The starting design is a 65-residue minibinder that lays its first two helices against a largely helical face of its target, an RNA polymerase sigma factor 70 region 4 type 2 domain-containing protein from Planctomycetia.

Target: MTARQIAELITSHAAVLALFARQWCADPEDAVQDAFCKLVRQSVPPGDPVAWLFRVVRTTAIDRGRVDRRRVKRETVTARPERWFAEREIDGMDAPTAVAALDALPAELREVIVARLWGGMTLEQVAAVAGCSLTTAHRRYEAGIMALRERLGVTCPK

Starting binder: MTNKELAEIIYALWSNFGNPEQVLRFAKRFADLDEDFEIDFPYDLEDMTEEEFLDFFEKILDRRR

A model of the two together, with the target as the first chain:
């Protein structure tokens, strides 16, 4: 890949990759930077660089797996909530409420929600990144959405 | 990829994350320098122009040889 292509991916995805990586590590920006370093060093560019980055960031963040209690408290500060509000009206909730509800989800559900809603990935791509079946990714997404709606007082998600 | 081009990638990361320590760790990884290698900053990163930033990090990357 060219340096320009990689810089464009950083501009478009670095923040959301950091939000994703916070599920597993205290220094999510380090995991993101490591993934971009690996991308630069690929002899054969990946066919889908965005999905590749999410997979590598996930793996790197998990491997750095000294889970730090502080990551839960800081996820919302680094998010880009205007993108979430502009694209997603999950039962009309505001950013601080949505962030608190997202932090309350089990990690497996939260990663699917982040990759789908902020990462712009299809559930098929999410399944590939998470190492699960499409059926499992779909169930986790539905469970995550239902949990968010329930926490926010929506009693009957369809 | 030239060291100047790699410095542009480092600049893109700086622009998005704004964390001097993380940007320095990234530059060291590209340069294959030990994490304890001391990089002596001439000024605060926030005060550097893009040209100064690129020149500084290009020099750091030259050490990976």

Along binder helix 1, Glu5, Ile9, Ala12, Leu13 and Asn16 cover a nonpolar strip formed by target Ala3, Ile6, Ala7, Ile10 and Ala14. Binder Phe17 lodges between target Ala14 and Ala18 on one side and Glu29, Val32 and Gln33 on the other. From helix 2, binder Arg25 pairs with target Asp30, while binder Phe26 and Phe30 rest around target Cys37. All structures and binding effects here come from computed models of the complex, not from measurement.

## Mutant 1: A12F and Q22R

If A12F and Q22R are tested together, they should come out behind the starting design. Binder Ala12 sits against target Ala7 and Ile10, and binder Gln22 against target Glu29. The mutant cannot be placed reliably. A phenyl ring may be too large for the alanine's space, but either swap could be responsible.

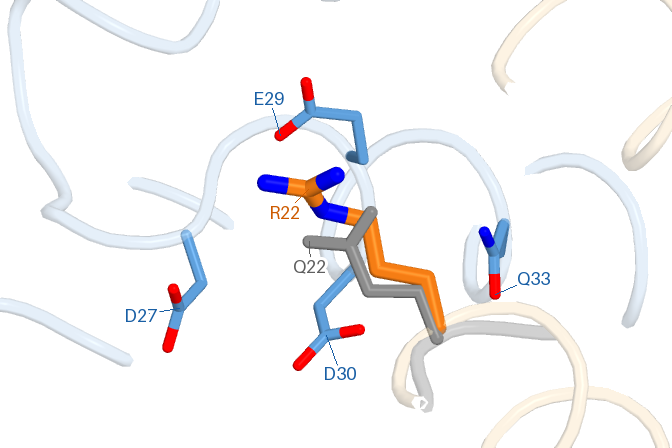
Q22R laid onto the earlier pose near target Glu29, Asp30 and Gln33, with the old side chain gray, the new one orange and target residues blue. Here and below, any dashes link polar atoms that lie close in one sampled model; the text goes by what most predictions agree on, which may be fewer bonds.

## Mutant 2: L6W and F17V

Here L6W and F17V are examined, and predicted binding is diminished. Binder Leu6 only grazes target Val40, whereas binder Phe17 is well surrounded. No dependable pose emerges. Valine plausibly leaves the ring's space underfilled, though the tryptophan may also contribute.

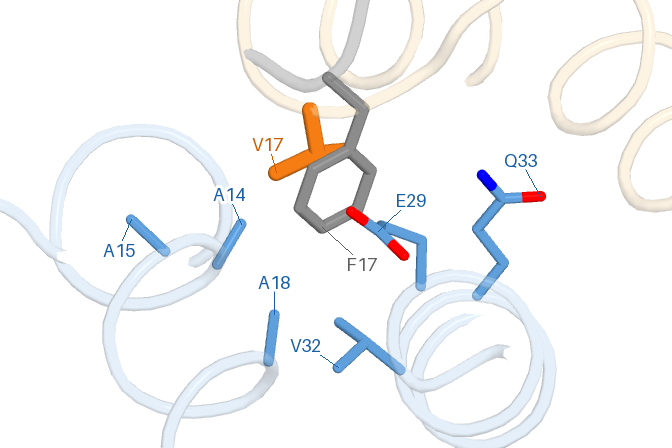
F17V laid onto the earlier pose among target Ala14, Ala18, Glu29 and Val32.

## Mutant 3: N16L and R29H

The verdict on N16L with R29H is reduced predicted binding. Binder Asn16 lies on target Ile10 and Ala14, and binder Arg29 on target Asp34. The new arrangement is uncertain. Histidine gives up reach and most of the positive charge beside that aspartate, which may matter, but the swaps cannot be separated.

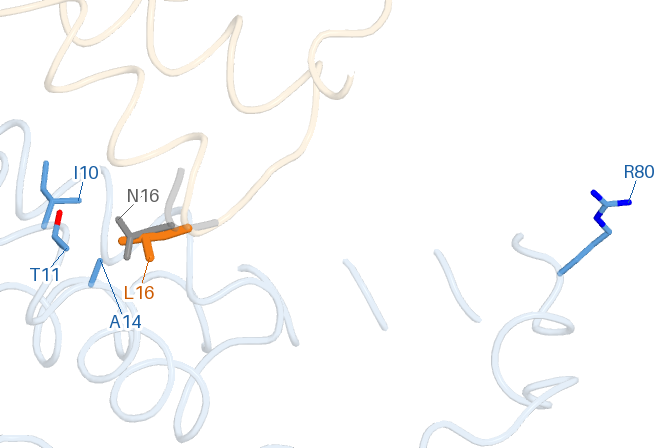
N16L beside target Ile10, Thr11 and Ala14.

## Mutant 4: F17W and R25Y

If tested, F17W with R25Y should trail the starting design. Tyrosine cannot reproduce the salt bridge from binder Arg25 to target Asp30, and tryptophan may crowd the space beside target Ala14 and Ala18. Both are inferences, since the model finds no convincing fit.

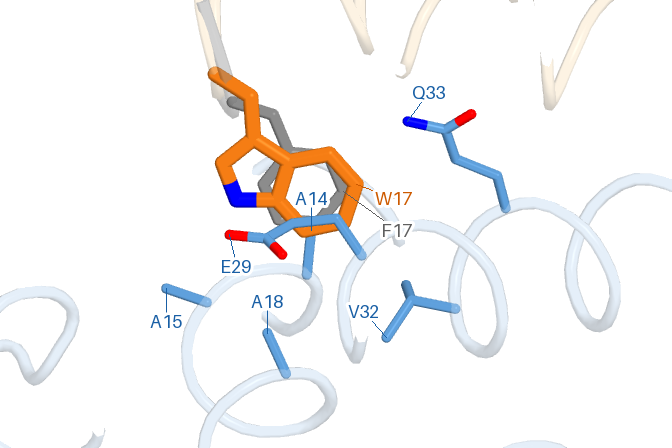
F17W laid onto the earlier pose among target Ala14, Ala18, Glu29 and Gln33.

## Mutant 5: E5M

Here E5M is examined alone, and it weakens computed binding. Binder Glu5 rests on target Ala3, and with methionine the binder's placement becomes doubtful. That modest contact does not explain the loss.

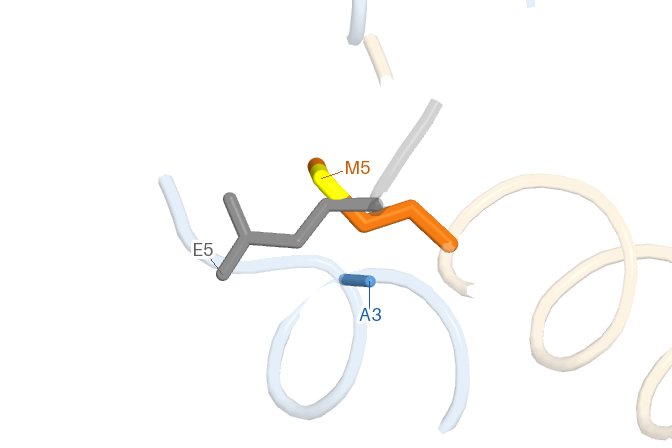
E5M next to target Ala3.

## Mutant 6: F41I

The verdict on F41I is essentially unchanged predicted binding. Neither side chain at this binder loop position keeps hold of the target. Binder Phe17 loses touch with target Gln33 at no evident cost, and the starting sequence remains the working design.

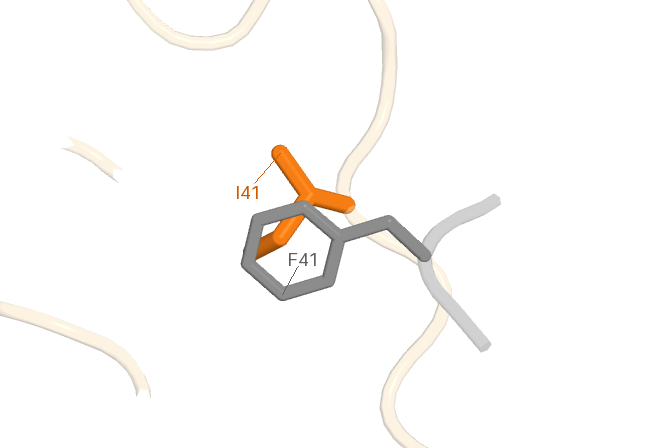
F41I, with no target residue near enough to draw.

## Mutant 7: Q22L

If Q22L is tested, it should come out ahead of the working design. Binder Gln22, in helix 2, leans on target Glu29. Leucine keeps that contact, extends to target Asp30 and hydrogen-bonds through its backbone to target Gln33. It probably suits the aliphatic stems of those acidic residues. Elsewhere, binder Phe30 gains packing against target Arg41, and binder Phe26 leaves target Gln33. Q22L is carried forward.

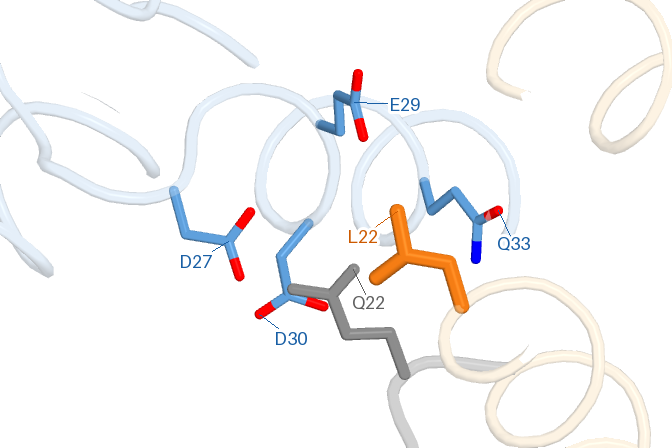
Q22L beside target Glu29, Asp30 and Gln33.

## Mutant 8: F17M

Here F17M is examined, and modelled binding is diminished. Methionine still reaches target Ala14, Glu29 and Val32 but misses Ala18 and Gln33. Binder Asn16 also slips off target Ala14, and binder Leu22 loses its backbone hydrogen bond. A flexible chain apparently fills this site less well than a flat ring.

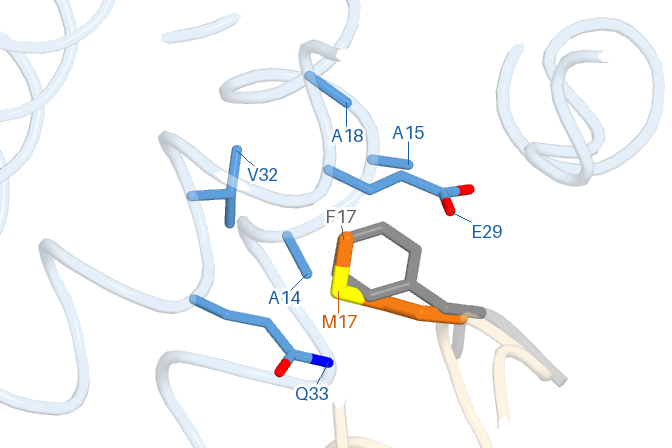
F17M among target Ala14, Ala18, Glu29, Val32 and Gln33.

## Mutant 9: S15Q

The verdict on S15Q is about the same predicted binding. Although it lies in helix 1, binder position 15 makes no lasting target contact as serine or glutamine. Binder Phe26 regains target Gln33, but the swap is not kept.

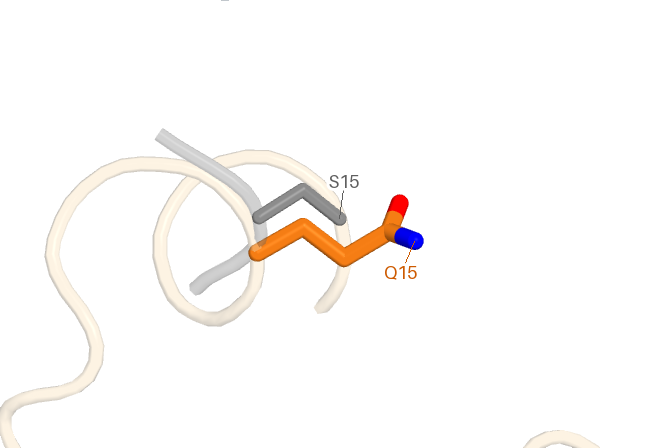
S15Q, with no target residue within drawing range.

## Mutant 10: F17W

If F17W is tested by itself, it should fall behind the working design. The close packing of binder Phe17 gives way to an unresolved pose, and this time tryptophan alone is responsible. Taken with methionine and valine, it suggests a site matched to phenylalanine's size and shape.

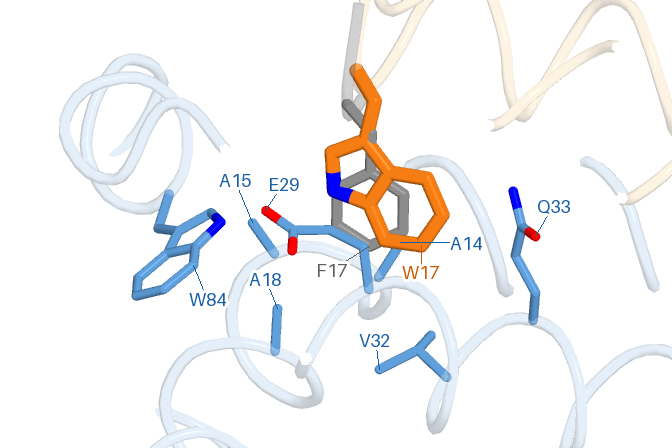
F17W among target Ala14, Ala18, Glu29 and Trp84.

## Mutant 11: M1L and F26T

Here M1L and F26T are examined, and predicted binding is largely unaffected. Binder Met1 lies against target Ala3 and Val40, which leucine only brushes. At binder position 26, packing on target Cys37 is traded for a hydrogen bond to target Gln33. Binder Asn19 gains a hydrogen bond to target Glu29, and binder Asp32 a salt bridge to target Arg41, while binder Leu22 loses its hydrogen bond and binder Phe30 its packing on that arginine. Gains and losses may cancel, and neither swap is kept.

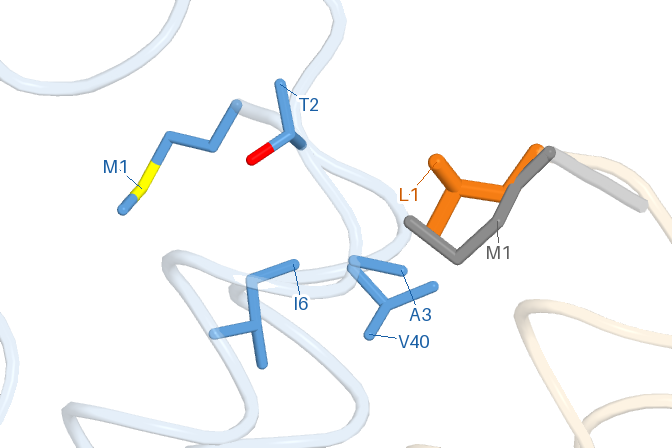
M1L near target Ala3, Ile6 and Val40.

## Mutant 12: M1W and R25K

The verdict on M1W with R25K is weaker computed binding. No trustworthy pose shows why. Tryptophan may be too bulky beside target Ala3 and Val40, or lysine may fail to match the arginine's pairing with target Asp30.

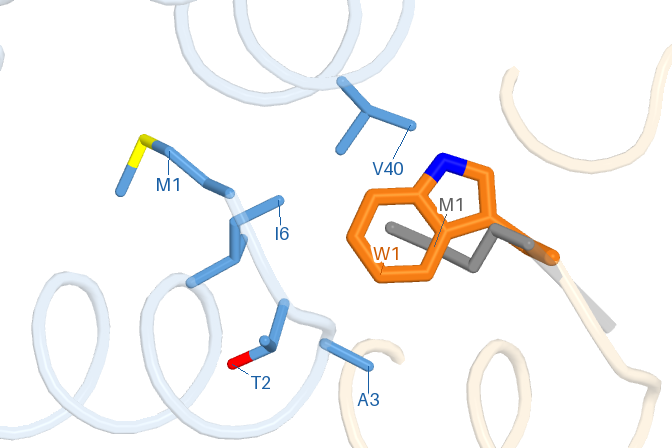
M1W near target Ala3, Ile6 and Val40.

## Mutant 13: L13Y and M48Y

If L13Y and M48Y are tested, they should come out far ahead of the working design. Binder Leu13 simply packs against target Ile10 and Gln33. Tyrosine still lies on target Gln33 but also hydrogen-bonds to it and to the backbone of target Glu29, as its hydroxyl-tipped ring allows. Binder Asn16 now bonds to the target backbone at Ile10 and Ala15, and binder Phe26 reaches target Ile10, although binder Asn16, Phe17 and Leu22 each shed some packing.

Binder position 48 stays off the interface, so Tyr13 is the likelier cause, though this pair does not isolate it. Both swaps are carried forward.

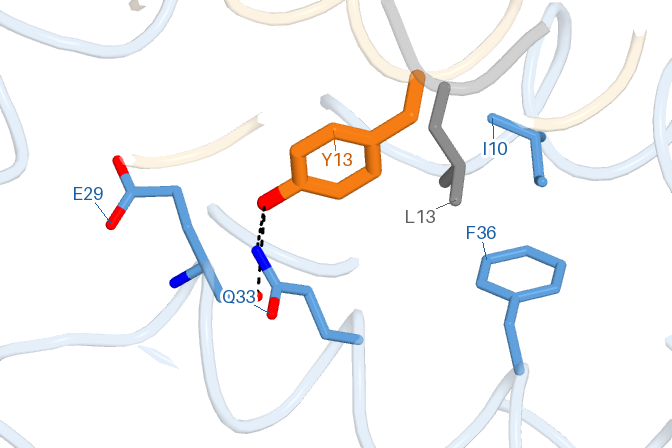
L13Y among target Ile10, Glu29, Gln33 and Phe36.

## Mutant 14: F30L

Here F30L is examined, and expected binding hardly moves. Leucine covers target Cys37 and Val40 as phenylalanine does, and its backbone bonds to target Arg41. Binder Met1 picks up target Val40, binder Phe26 shifts from target Ile10 to Phe36 and Cys37, and binder Arg29 loses a salt bridge to target Asp34. A ring seems unnecessary here, but the working design keeps Phe30.

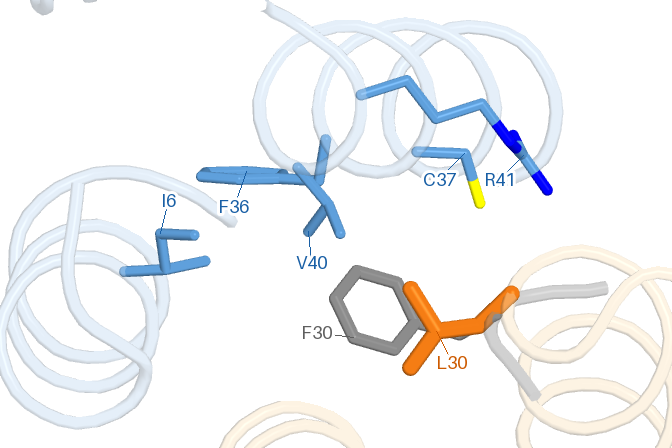
F30L against target Cys37, Val40 and Arg41.

## Mutant 15: I9W and F26N

The verdict on I9W with F26N is greatly reduced predicted binding. Binder Ile9 fits against target Ala3, Ile6 and Ala7, and binder Phe26 against target Ile10 and Gln33. The mutant has no well-defined placement. Crowding at the first site and lost nonpolar surface at the second are both plausible.

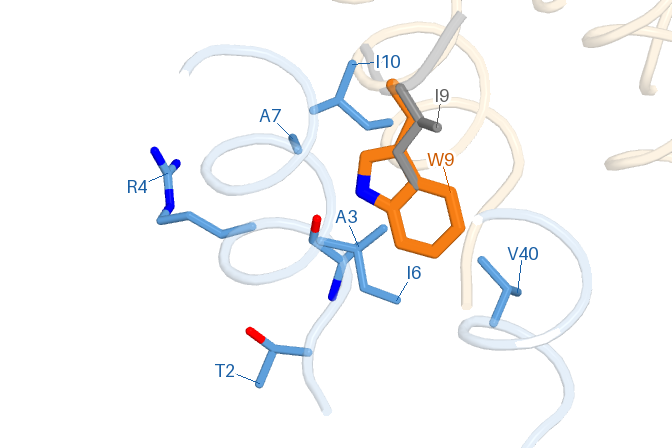
I9W beside target Ala3, Ile6, Ala7 and Ile10.

## Mutant 16: M1W and I9E

If tested, M1W with I9E should land far behind the working design. Binder Met1 and Ile9 both meet the nonpolar patch around target Ala3, and the mutant fails to dock convincingly. Burying glutamate there is probably costly, but M1W has also appeared in an earlier losing pair.

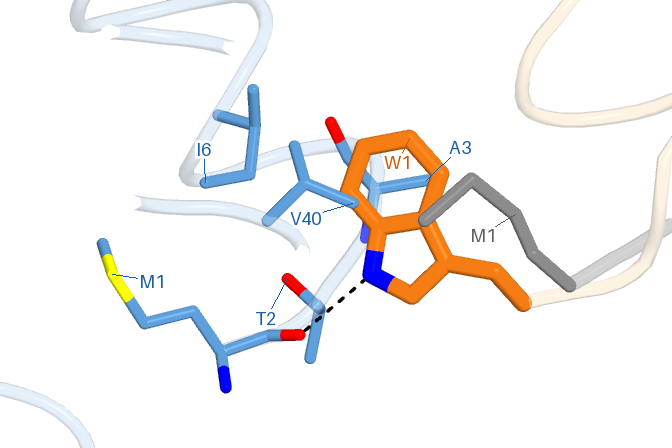
M1W beside target Thr2, Ala3, Ile6 and Val40.

## Mutant 17: N16V and R29K

Here N16V and R29K are examined, and predicted binding is enhanced. At binder position 16, valine gives up the asparagine's hydrogen bonds to the target backbone and nestles against target Ile10, Thr11, Ala14 and Ala15. Binder Arg29 forms a salt bridge with target Asp34, whereas lysine bridges both Asp30 and Asp34 and hydrogen-bonds to target Gln33. It does lose the arginine's other hydrogen bonds and sits near the like charge of target Arg64.

Leucine and histidine at these positions fared worse in an earlier background, so compact packing and a full positive charge may be what count. Neither swap can be credited alone, and both are carried forward.

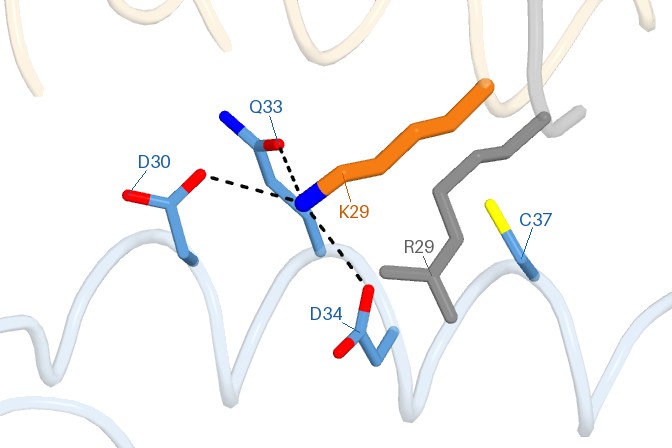
R29K beside target Asp30, Gln33 and Asp34.

## Mutant 18: Y13V

The verdict on Y13V is reduced binding in the model. Valine touches target Ile10 but cannot make the tyrosine's hydrogen bonds to target Glu29 and Gln33. Binder Leu22 gains packing on target Gln33, yet binder Phe17, Phe26 and Lys29 lose their contacts with target Ala15, Ile10 and Asp30, respectively. This single swap supports a need for tyrosine's reach and polar tip.

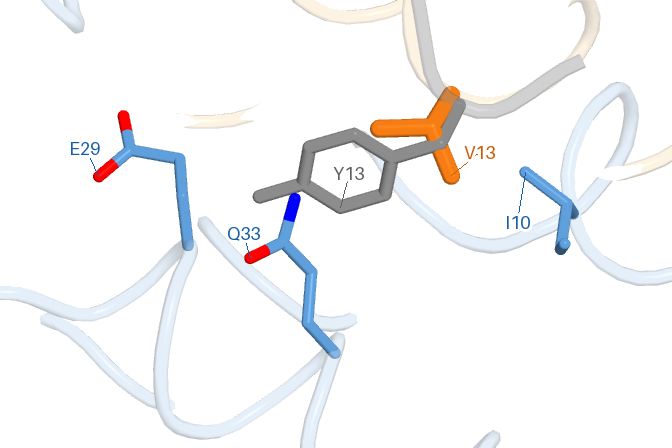
Y13V among target Ile10, Glu29 and Gln33.

## Mutant 19: G18M and F26I

If G18M and F26I are tested, they should come out far behind the working design. Binder Gly18, in a loop, just skims target Arg83, while methionine settles on target Arg80. Isoleucine at binder position 26 keeps target Gln33 but loses Ile10. The whole binder shifts, bringing its Phe30 onto target Phe36 and stripping its Tyr13 of hydrogen bonds and packing. That loss probably explains the drop, though either swap could trigger it.

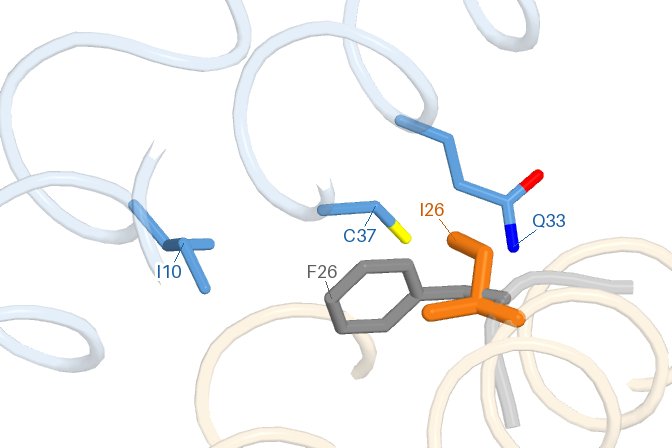
F26I near target Ile10, Gln33 and Cys37.

## What the target wants

The best design is mutant 17, which carries L13Y, N16V, Q22L, R29K and M48Y. It is predicted to bind far better than the start, with a confidently modelled interface.

Final binder: MTNKELAEIIYAYWSVFGNPELVLRFAKKFADLDEDFEIDFPYDLEDYTEEEFLDFFEKILDRRR

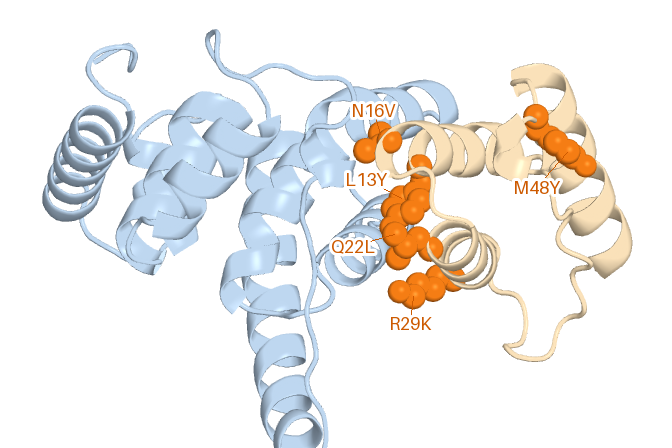
The final complex, with the target pale blue, the binder pale orange and side chains that differ from the start as orange spheres.

On binder helix 1, the predictions favor tyrosine at 13, bonding to target Gln33 and the Glu29 backbone, and phenylalanine at 17, against target Ala14, Ala15 and Ala18. The target's nonpolar strip appears best served by modest hydrophobic side chains, namely binder Ile9, Ala12 and Val16, though that evidence comes from paired swaps. Binder Glu5 is preferred to methionine for unclear reasons.

On helix 2, they favor leucine at 22 against target Glu29, with binder Arg25 and Lys29 facing target Asp30 and Asp34. Binder position 30 accepts phenylalanine or leucine over target Cys37 and Val40. Phenylalanine is a sound choice at binder position 26, where threonine is tolerated in one pairing and asparagine and isoleucine both accompany large losses.

The predictions argue against replacing binder Phe17 or shortening Tyr13. Less directly, they disfavor bulky rings at binder positions 1, 9 and 12, a charge at 9, and replacing Gly18 or Arg25. The swaps tried at binder positions 15 and 41, away from the target, make little computed difference.